# Nanobody substitutions against Butyricicoccus HypA

Target, the hydrogenase maturation nickel metallochaperone HypA from Butyricicoccus: MHEGAVCREILLIAERAAQQHGIRDITGITLAVGAQSCVNPAQLQFFFEIAKQGTQASHAVLTIEQDDTITGARQEFVRGIEGD

Starting nanobody (VHH): QVQLVESGGGLVQAGGSLRLACIASGRTVSFEIMAWFRQAPGKEREFVAAINWSSGTTYYGESVKGRFTISRDNAKNTVYLQMNRLKPEDTAVYFCAALLRAPGSSISASSVVFWGQGTQVTVSS

Predicted starting complex, target first:
């Protein structure tokens, strides 16, 4: 799994959710990851800083939250967004 | 791009059963909540059932509790709605929906991030 592609998917979900909730400036995005996730947090943060530029999330902080309750094959979820 | 594709709708006699499927294609990052809503002619979309994709926790609207079962197949990226003891008032277009974490039976259509195209379920008397 390439962290760049993961960032693009995170941003797609976050921007669509922001539109549904009337949020114009996304200031925070929470990604939940399970114990079986192949995501490298440092690499994901690096790519996120690049990918967020020019989007509604350009000021956003990505929070990567470890969640041991995640089961099954799907191991990465956008959990929530914050903003104004 | 996220696509949600519903299947399994059709015409069935009252008391019968149907199984709907929703396939979420082409994504590595998931929505935590997958849900079914339905819309009868002239009415607003009504919450039917939801599953937390990460934990397997399920939620049901009061009108379907005990008759409908939502489940998931992680290997196929598919969510199912098993509808038993169908009644004419279950007649509607059924929509698959993806949401961020919003647990509880009060999940509303305004919280939905992506909608499927819908599949018609018609229950005859």
């Amino acid at each position: 799994m390439h962290e760049g592609a993961v960032c693009r998917e995170i941003l797609l979900i976050a921007e669509r959710a922001a539109q549904q909730h009337g949020i114009r400036d996304i200031t925070g995005i929470t990604l939940a990851v399970g114990a079986q996730s192949c995501v490298n947090p440092a690499q994901l943060q690096f790519f996120f800083e690049i990918a967020k530029q020019g989007t509604q999330a350009s000021h956003a902080v990505l929070t990567i939250e470890q969640d041991d309750t995640i089961t099954g094959a799907r191991q990465e979820f956008v959990r929530g967004i914050e903003g104004d | 791009q996220v696509q949600l594709v519903e299947s399994g709708g059709g015409l069935v006699q009252a008391g019968g059963s149907l199984r709907l499927a929703c396939i979420a294609s082409g994504r590595t990052v998931s929505f935590e909540i997958m849900a079914w809503f339905r819309q009868a002619p002239g009415k607003e979309r009504e919450f039917v059932a939801a599953i937390n994709w990460s934990s397997g926790t399920t939620y049901y609207g009061e009108s379907v509790k005990g008759r409908f079962t939502i489940s998931r197949d992680n290997a196929k990226n598919t969510v199912y709605l098993q509808m038993n003891r169908l009644k004419p008032e279950d007649t509607a277009v059924y929509f698959c929906a993806a949401l961020l974490r919003a647990p509880g039976s009060s999940i509303s259509a305004s919280s939905v991030v992506f909608w499927g195209q819908g599949t018609q379920v018609t229950v005859s008397s």

The site spanned a target helix bearing E9, I13 and R16, a strand running from E76 to I81, and the loop around T71. All three binder CDRs initially made contact. Numbering is sequential along each chain, without an antibody scheme.

All structures and binding effects described here came from computation, and none was measured. Each variant was built on the best design so far, called the template, and compared with it.

## 1. E32→L and S54→N

Binder E32 in CDR1 lay against target F77 and formed a salt bridge with R79. Binder S54 in CDR2 touched F77 and hydrogen-bonded to target T71.

Predicted binding under this pair was impaired, and the template stayed. The variant could not be placed reliably. Leucine cannot form the salt bridge, but neither substitution was tested alone.

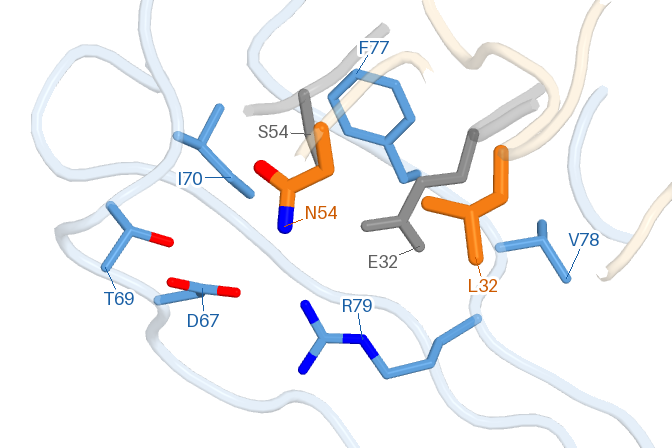
Close-up of E32→L and S54→N near target I70, F77 and R79, with old side chains gray, new ones orange and target residues blue. The close-ups each come from a single predicted structure, whose polar contacts are dashed; the discussion ignores those that don't recur across predictions.

## 2. F31→W

In CDR1, binder F31 rested against I13 of the target helix.

Carrying F31→W, the nanobody was predicted to bind about as well as the template, which was retained. Tryptophan still met I13, and binder L100 gained contact with target R79. The larger ring apparently fitted without adding much.

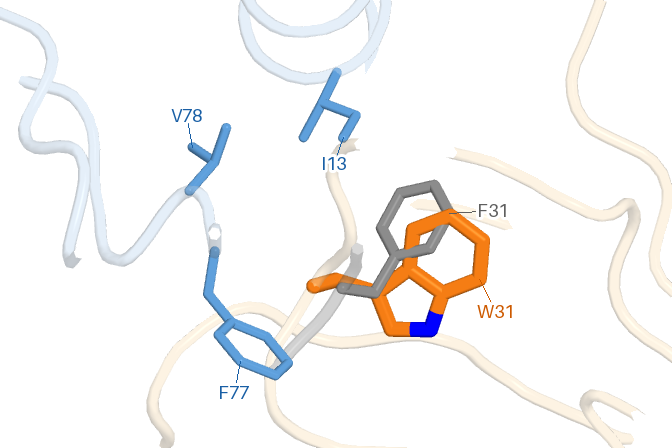
F31→W with target I13, F77 and V78.

## 3. R27→Q

Binder R27 in CDR1 leaned on target E9.

In the R27→Q variant, the modelled association was stronger, and it became the template. Q27 made a backbone hydrogen bond with target R74. Arginine had formed no salt bridge with E9, so its charge may have been a liability near R74.

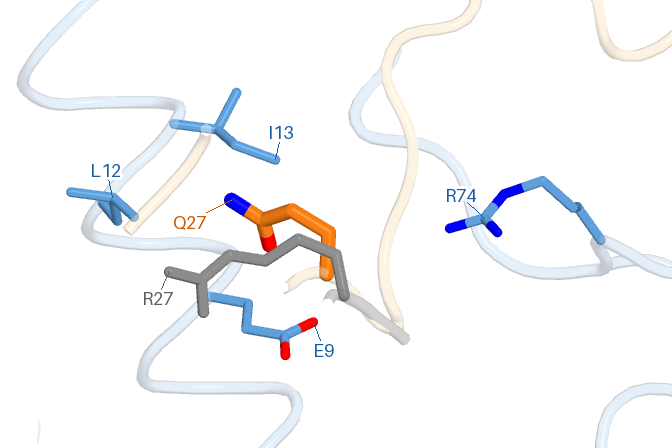
R27→Q with target E9, L12, I13 and R74.

## 4. Q27→R and S55→D

Binder Q27 had its backbone hydrogen bond with target R74, while S55 in CDR2 had no steady partner.

The pair was computed to be unfavorable and was dropped. R27 kept the backbone bond, D55 only grazed target T69 and T71, and binder T28 lost a hydrogen bond to target E9. Undoing the previous gain could account for the result, leaving the effect of aspartate unresolved.

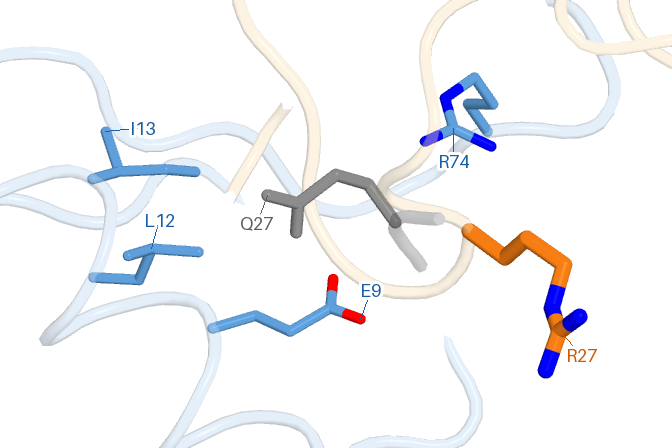
Q27→R with target E9, L12, I13 and R74.

## 5. F31→M, S54→T and S110→I

Binder F31 touched target I13, and S54 contacted F77 and bonded backbone to backbone with T71. Binder S110 in CDR3 just brushed target Q20 and H21.

Predicted binding under these substitutions was severely impaired, so the template stood. No dependable binding geometry emerged, and the loss could not be traced to any one of the three loops.

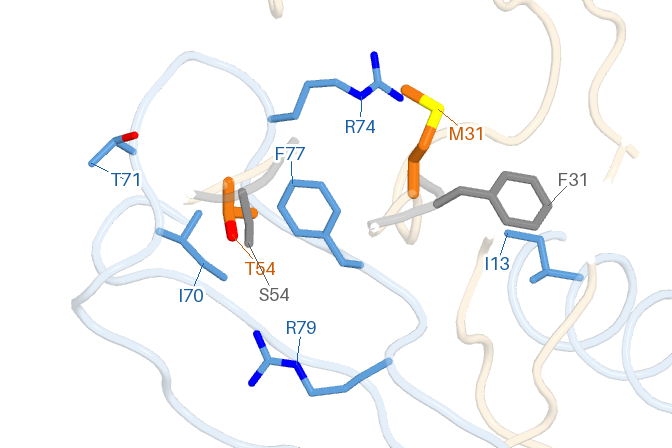
F31→M and S54→T near target I13, T71 and F77, with the variant laid onto the template's pose.

## 6. V113→I

Binder V113 in CDR3 sat against target R16 and A17.

With V113→I, the binder was expected to be little different from the template, which remained. I113 touched target A17 and Q20 and made a backbone hydrogen bond with R16. Binder V29 and F31 lost their contacts with target F77 and I13, respectively, perhaps offsetting any gain.

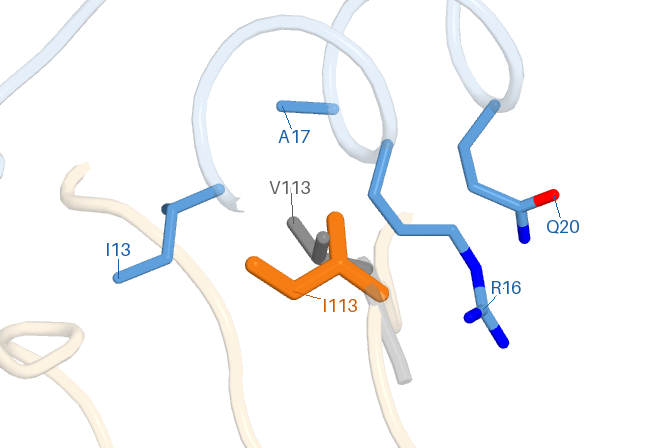
V113→I with target I13, R16, A17 and Q20.

## 7. S54→R, L100→G and V113→I

Binder S54 met target T71 and F77. In CDR3, L100 lay against target A17, V78 and G80, and V113 against R16 and A17.

This variant's predicted hold on the target was stronger, and all three substitutions were carried forward. The pose shifted. R54 hydrogen-bonded to the backbone of target T69 and lay along I70 and F77, despite the like charge of nearby R79. G100 made a backbone hydrogen bond with target R79, and I113 made one with H21 while touching V78. Framework V2 of the binder reached the target helix, although several contacts with target F77 and R74 were lost.

Removing the leucine side chain may have let CDR3 settle differently against the strand. V113→I alone had been neutral, but the contributions within this combination were not separable.

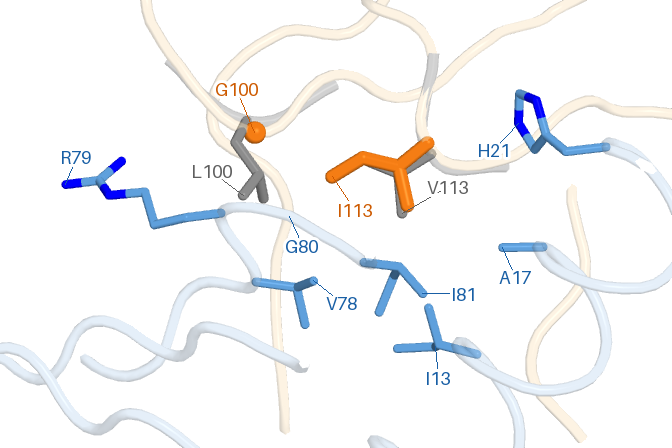
L100→G and V113→I near target A17, H21, V78 and R79, with the old binder laid onto the new pose.

## 8. T28→P and S30→P

In CDR1, binder T28 touched target V6 and hydrogen-bonded to E9 through both backbone and side chain. Binder S30 contacted target R74 and F77, hydrogen-bonded to R74, and paired its backbone with those of E76 and V78.

The prediction was strongly unfavorable, and the template was kept. P28 made only glancing contact with E9 and R74. P30 retained its packing and the V78 bond but lost the bonds to E76 and R74. Proline has neither a backbone NH nor a hydroxyl, which probably explains the missing bonds at both positions.

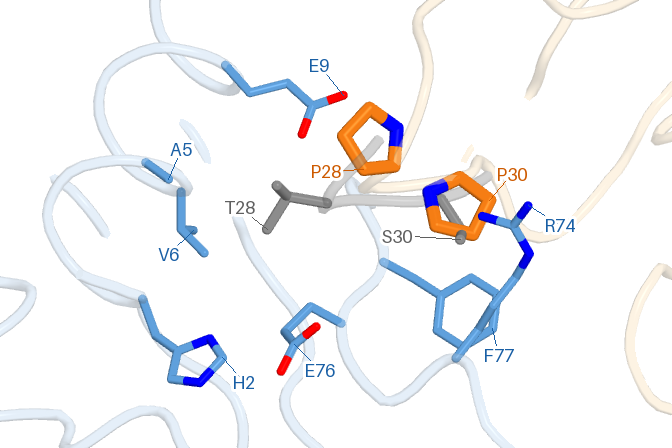
T28→P and S30→P with target V6, E9, R74, E76 and F77.

## 9. F31→Y

Binder F31 now lay between target I13 and V78.

Computed binding under F31→Y was essentially preserved, and the template was unchanged. Tyrosine kept both contacts, and binder V2 gained one with target L12. As with tryptophan, another aromatic ring seemed to serve equally well, and the hydroxyl found no partner.

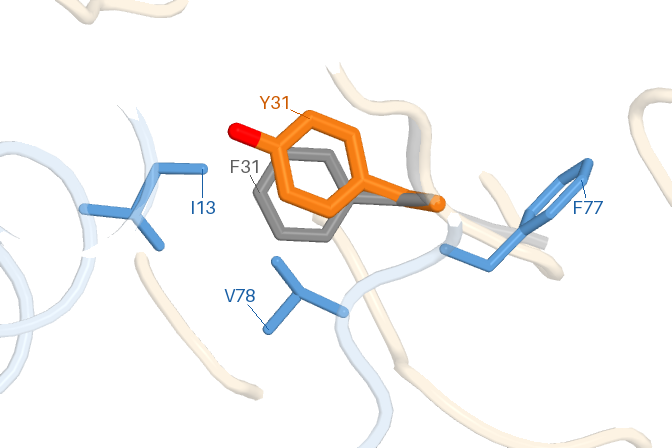
F31→Y with target I13, F77 and V78.

## 10. Q27→F

In this pose, binder Q27 made a backbone hydrogen bond with target E9.

Carrying Q27→F, the nanobody was predicted to be a stronger binder and became the template. F27 settled against target I13, and binder V2 traded target E9 for L12. Covering this nonpolar patch of the helix probably outweighed the lost hydrogen bond and lost contacts with target V6 and V78.

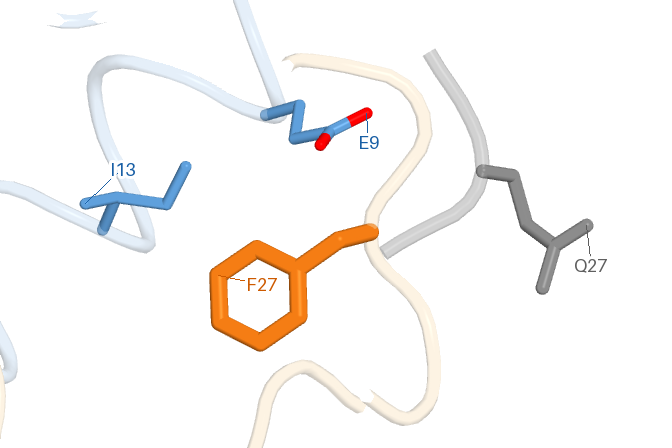
Q27→F with target E9 and I13.

## 11. F27→R

The ring of binder F27 covered target I13.

In the F27→R variant, the modelled interaction was weaker, so phenylalanine stayed. R27 made a backbone hydrogen bond with target E9, again without a salt bridge, and binder I113 lost contact with target I81. The result supported the inference that nonpolar packing was worth more here than a positive charge.

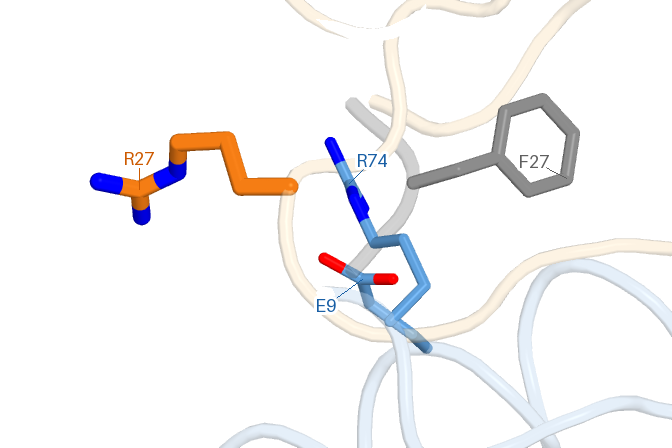
F27→R with target E9 and R74, the old binder laid onto the new pose.

## 12. F31→M, E32→M and R54→T

Binder F31 touched target V78, and E32 formed a salt bridge with R79. Binder R54 hydrogen-bonded to target T69 and stretched along I70 and F77.

The combination was computed to be highly unfavorable and was discarded. M31 kept V78, M32 met I70 and F77, and T54 retained only F77. Binder V2 and F114 also left target I13. The new nonpolar contacts apparently could not replace these and the lost polar bonds, though no single substitution could be blamed.

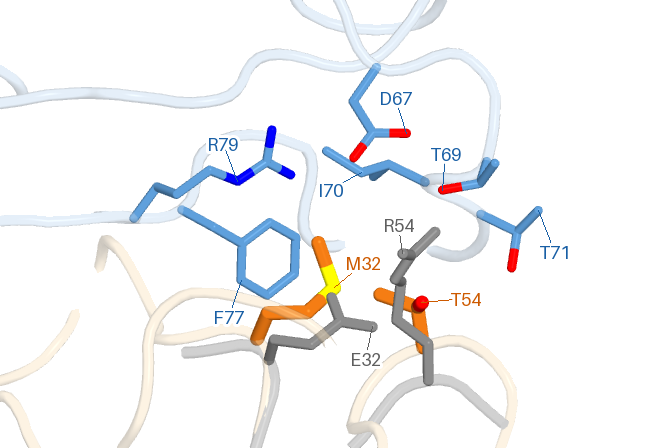
E32→M and R54→T with target T69, I70, F77 and R79.

## 13. S105→N

Binder S105 in CDR3 had no consistent contact with the target.

Predicted binding under S105→N was about the same, and the template remained. Asparagine also found no partner, although binder I113 gained contact with target R79. Little effect would be expected from a polar exchange away from the interface.

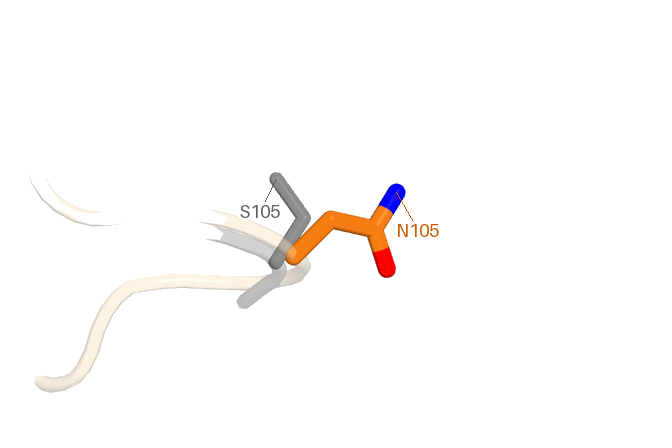
S105→N, with no target residue close enough to be drawn.

## 14. W53→Q and S105→N

Binder W53 in CDR2 leaned against target R74, while S105 lay clear of the target.

With both substitutions, the nanobody was expected to bind more strongly, and it became the template. Neither new residue made steady contact, and binder S30 lost its hydrogen bond to target R74. Because S105→N alone had been neutral, W53→Q was the likelier cause, but the contacts did not explain the gain.

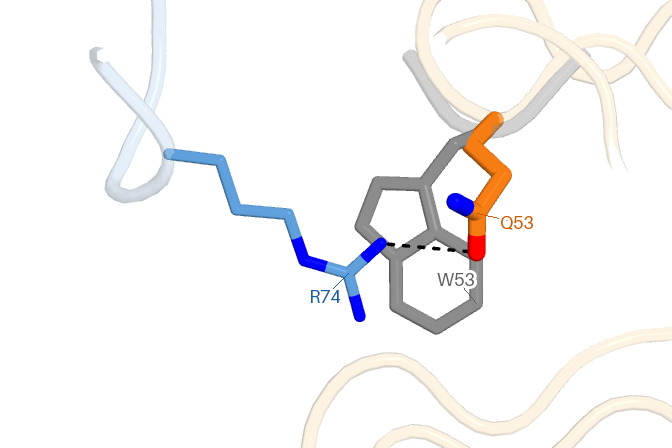
W53→Q with target R74.

## 15. F27→Y, E32→Q and R101→Q

Binder F27 rested on target I13, and E32 now only skimmed F77. Binder R101 in CDR3 formed a salt bridge with target E65 and lay against the like-charged R79.

This variant's predicted association was much weaker, and it was set aside. Y27 and Q32 kept their predecessors' contacts, while Q101 retained R79 but lost E65. The missing salt bridge was a plausible cause, although R101→Q was never tested alone.

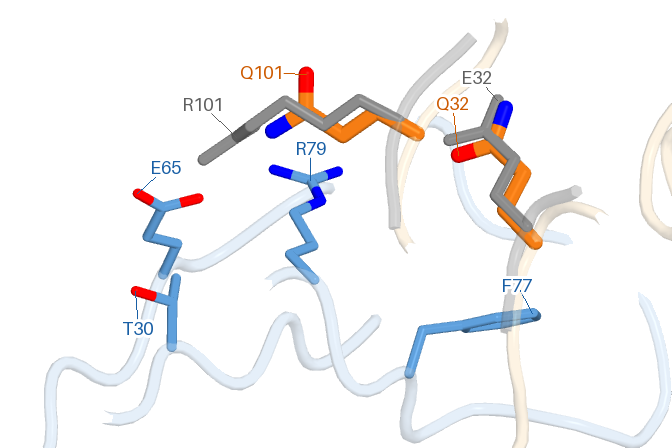
E32→Q and R101→Q with target T30, E65, F77 and R79.

## 16. V112→S

Binder V112 in CDR3 made a backbone hydrogen bond with target H21.

V112→S was predicted to be very unfavorable, and valine was retained. The variant had no trustworthy placement on the target. Serine could in principle make the same backbone bond, so valine's branched, nonpolar side chain may have mattered for shaping or seating the loop.

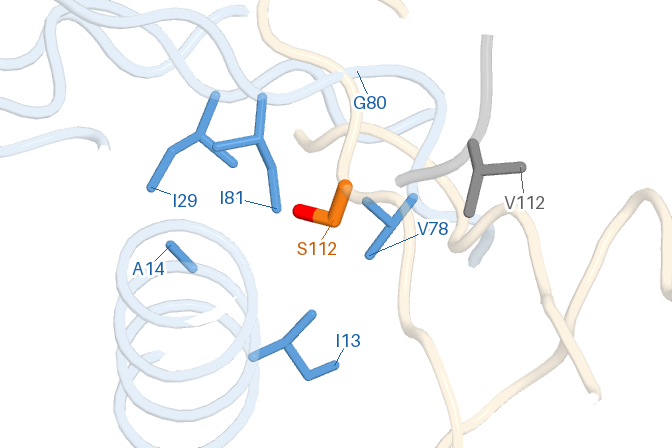
V112→S near target I13, V78, G80 and I81, with the variant laid onto the template's pose.

## 17. G100→Y

Binder G100 in CDR3 was only lightly in contact with target V78 and R79.

Modelled binding under G100→Y was greatly impaired, and the template stood. Tyrosine touched target A17, H21 and I81 and bonded backbone to backbone with I81. However, the pose shifted, taking binder V2 off target L12 and I13, and F27 off I13. The bulky ring probably won its contacts by displacing more valuable ones.

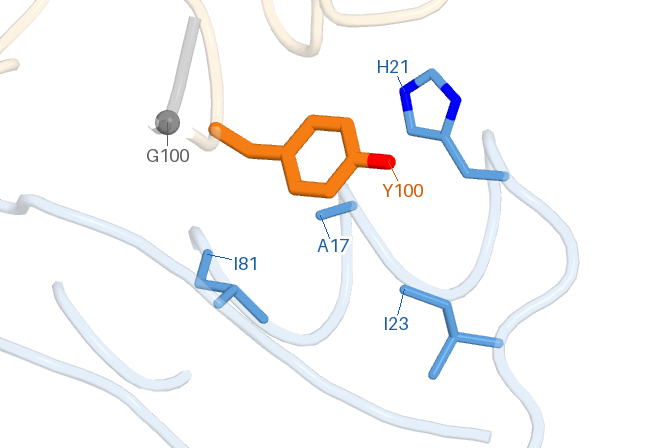
G100→Y with target A17, H21, I23 and I81, the old binder laid onto the new pose.

## 18. F27→Y and T28→N

Binder F27 lay on target I13, and T28 hydrogen-bonded to E9 through backbone and side chain.

Carrying this pair, the nanobody was predicted to be a weaker binder, so the template was kept. N28 preserved the bonds to E9. Y27 exchanged I13 for a backbone hydrogen bond with E9, and binder F114 also left I13, though F31 reached it. Poorer coverage of I13 may have been responsible, but tyrosine had kept that contact in variant 15, so its own role was uncertain.

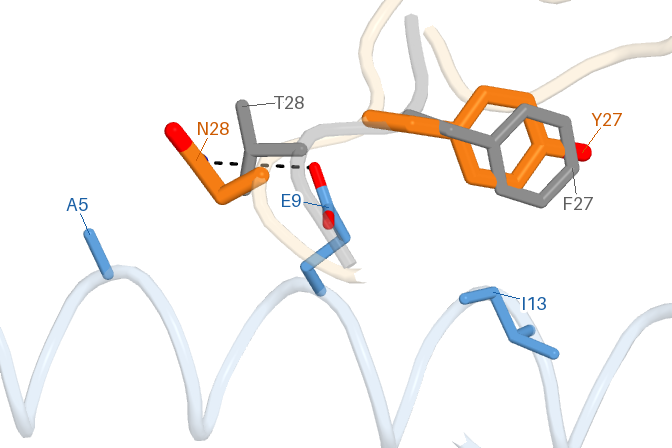
F27→Y and T28→N with target A5, E9 and I13.

## The resulting design

The best design overall was variant 14: QVQLVESGGGLVQAGGSLRLACIASGFTVSFEIMAWFRQAPGKEREFVAAINQRSGTTYYGESVKGRFTISRDNAKNTVYLQMNRLKPEDTAVYFCAALGRAPGNSISASSVIFWGQGTQVTVSS

It carried R27→F, W53→Q, S54→R, L100→G, S105→N and V113→I. Its predicted binding was far better than that of the starting nanobody, and its interface was modelled with confidence.

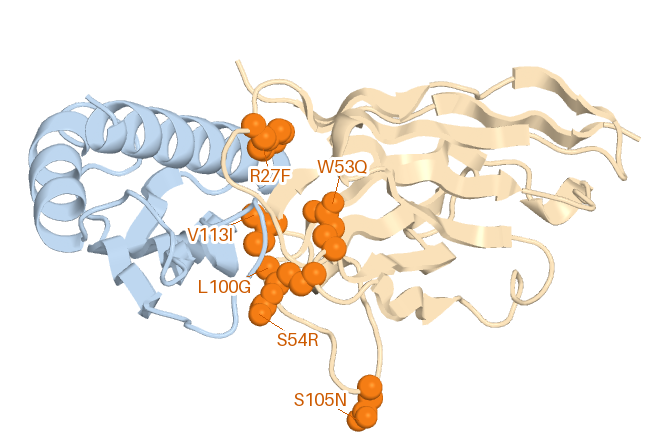
The whole final complex, with the target pale blue, the binder pale orange and side chains that differ from the start as orange spheres.

## What the target wants

The predictions favored nonpolar cover for target L12 and I13, supplied by binder V2, F27 and F114. Phenylalanine outperformed glutamine and arginine at binder position 27, while position 31, beside target V78, accepted each aromatic tried. CDR1 also supplied hydrogen bonds from T28 and V29 to target E9, and from the S30 backbone to target E76 and V78.

The favored design used binder R54 to reach target T69, I70 and F77, and R101 to pair with target E65, although neither arginine was tested alone. Small glycine suited binder position 100, and valine suited 112. The backbones of V112 and I113 engaged target H21, with framework W115 holding target Q20. Binder position 53 appeared not to need a large aromatic.

The predictions argued against arginine at binder position 27, the proline pair at 28 and 30, tyrosine at 100 and serine at 112. Combinations that removed the arginine at 54 or 101 also fared badly.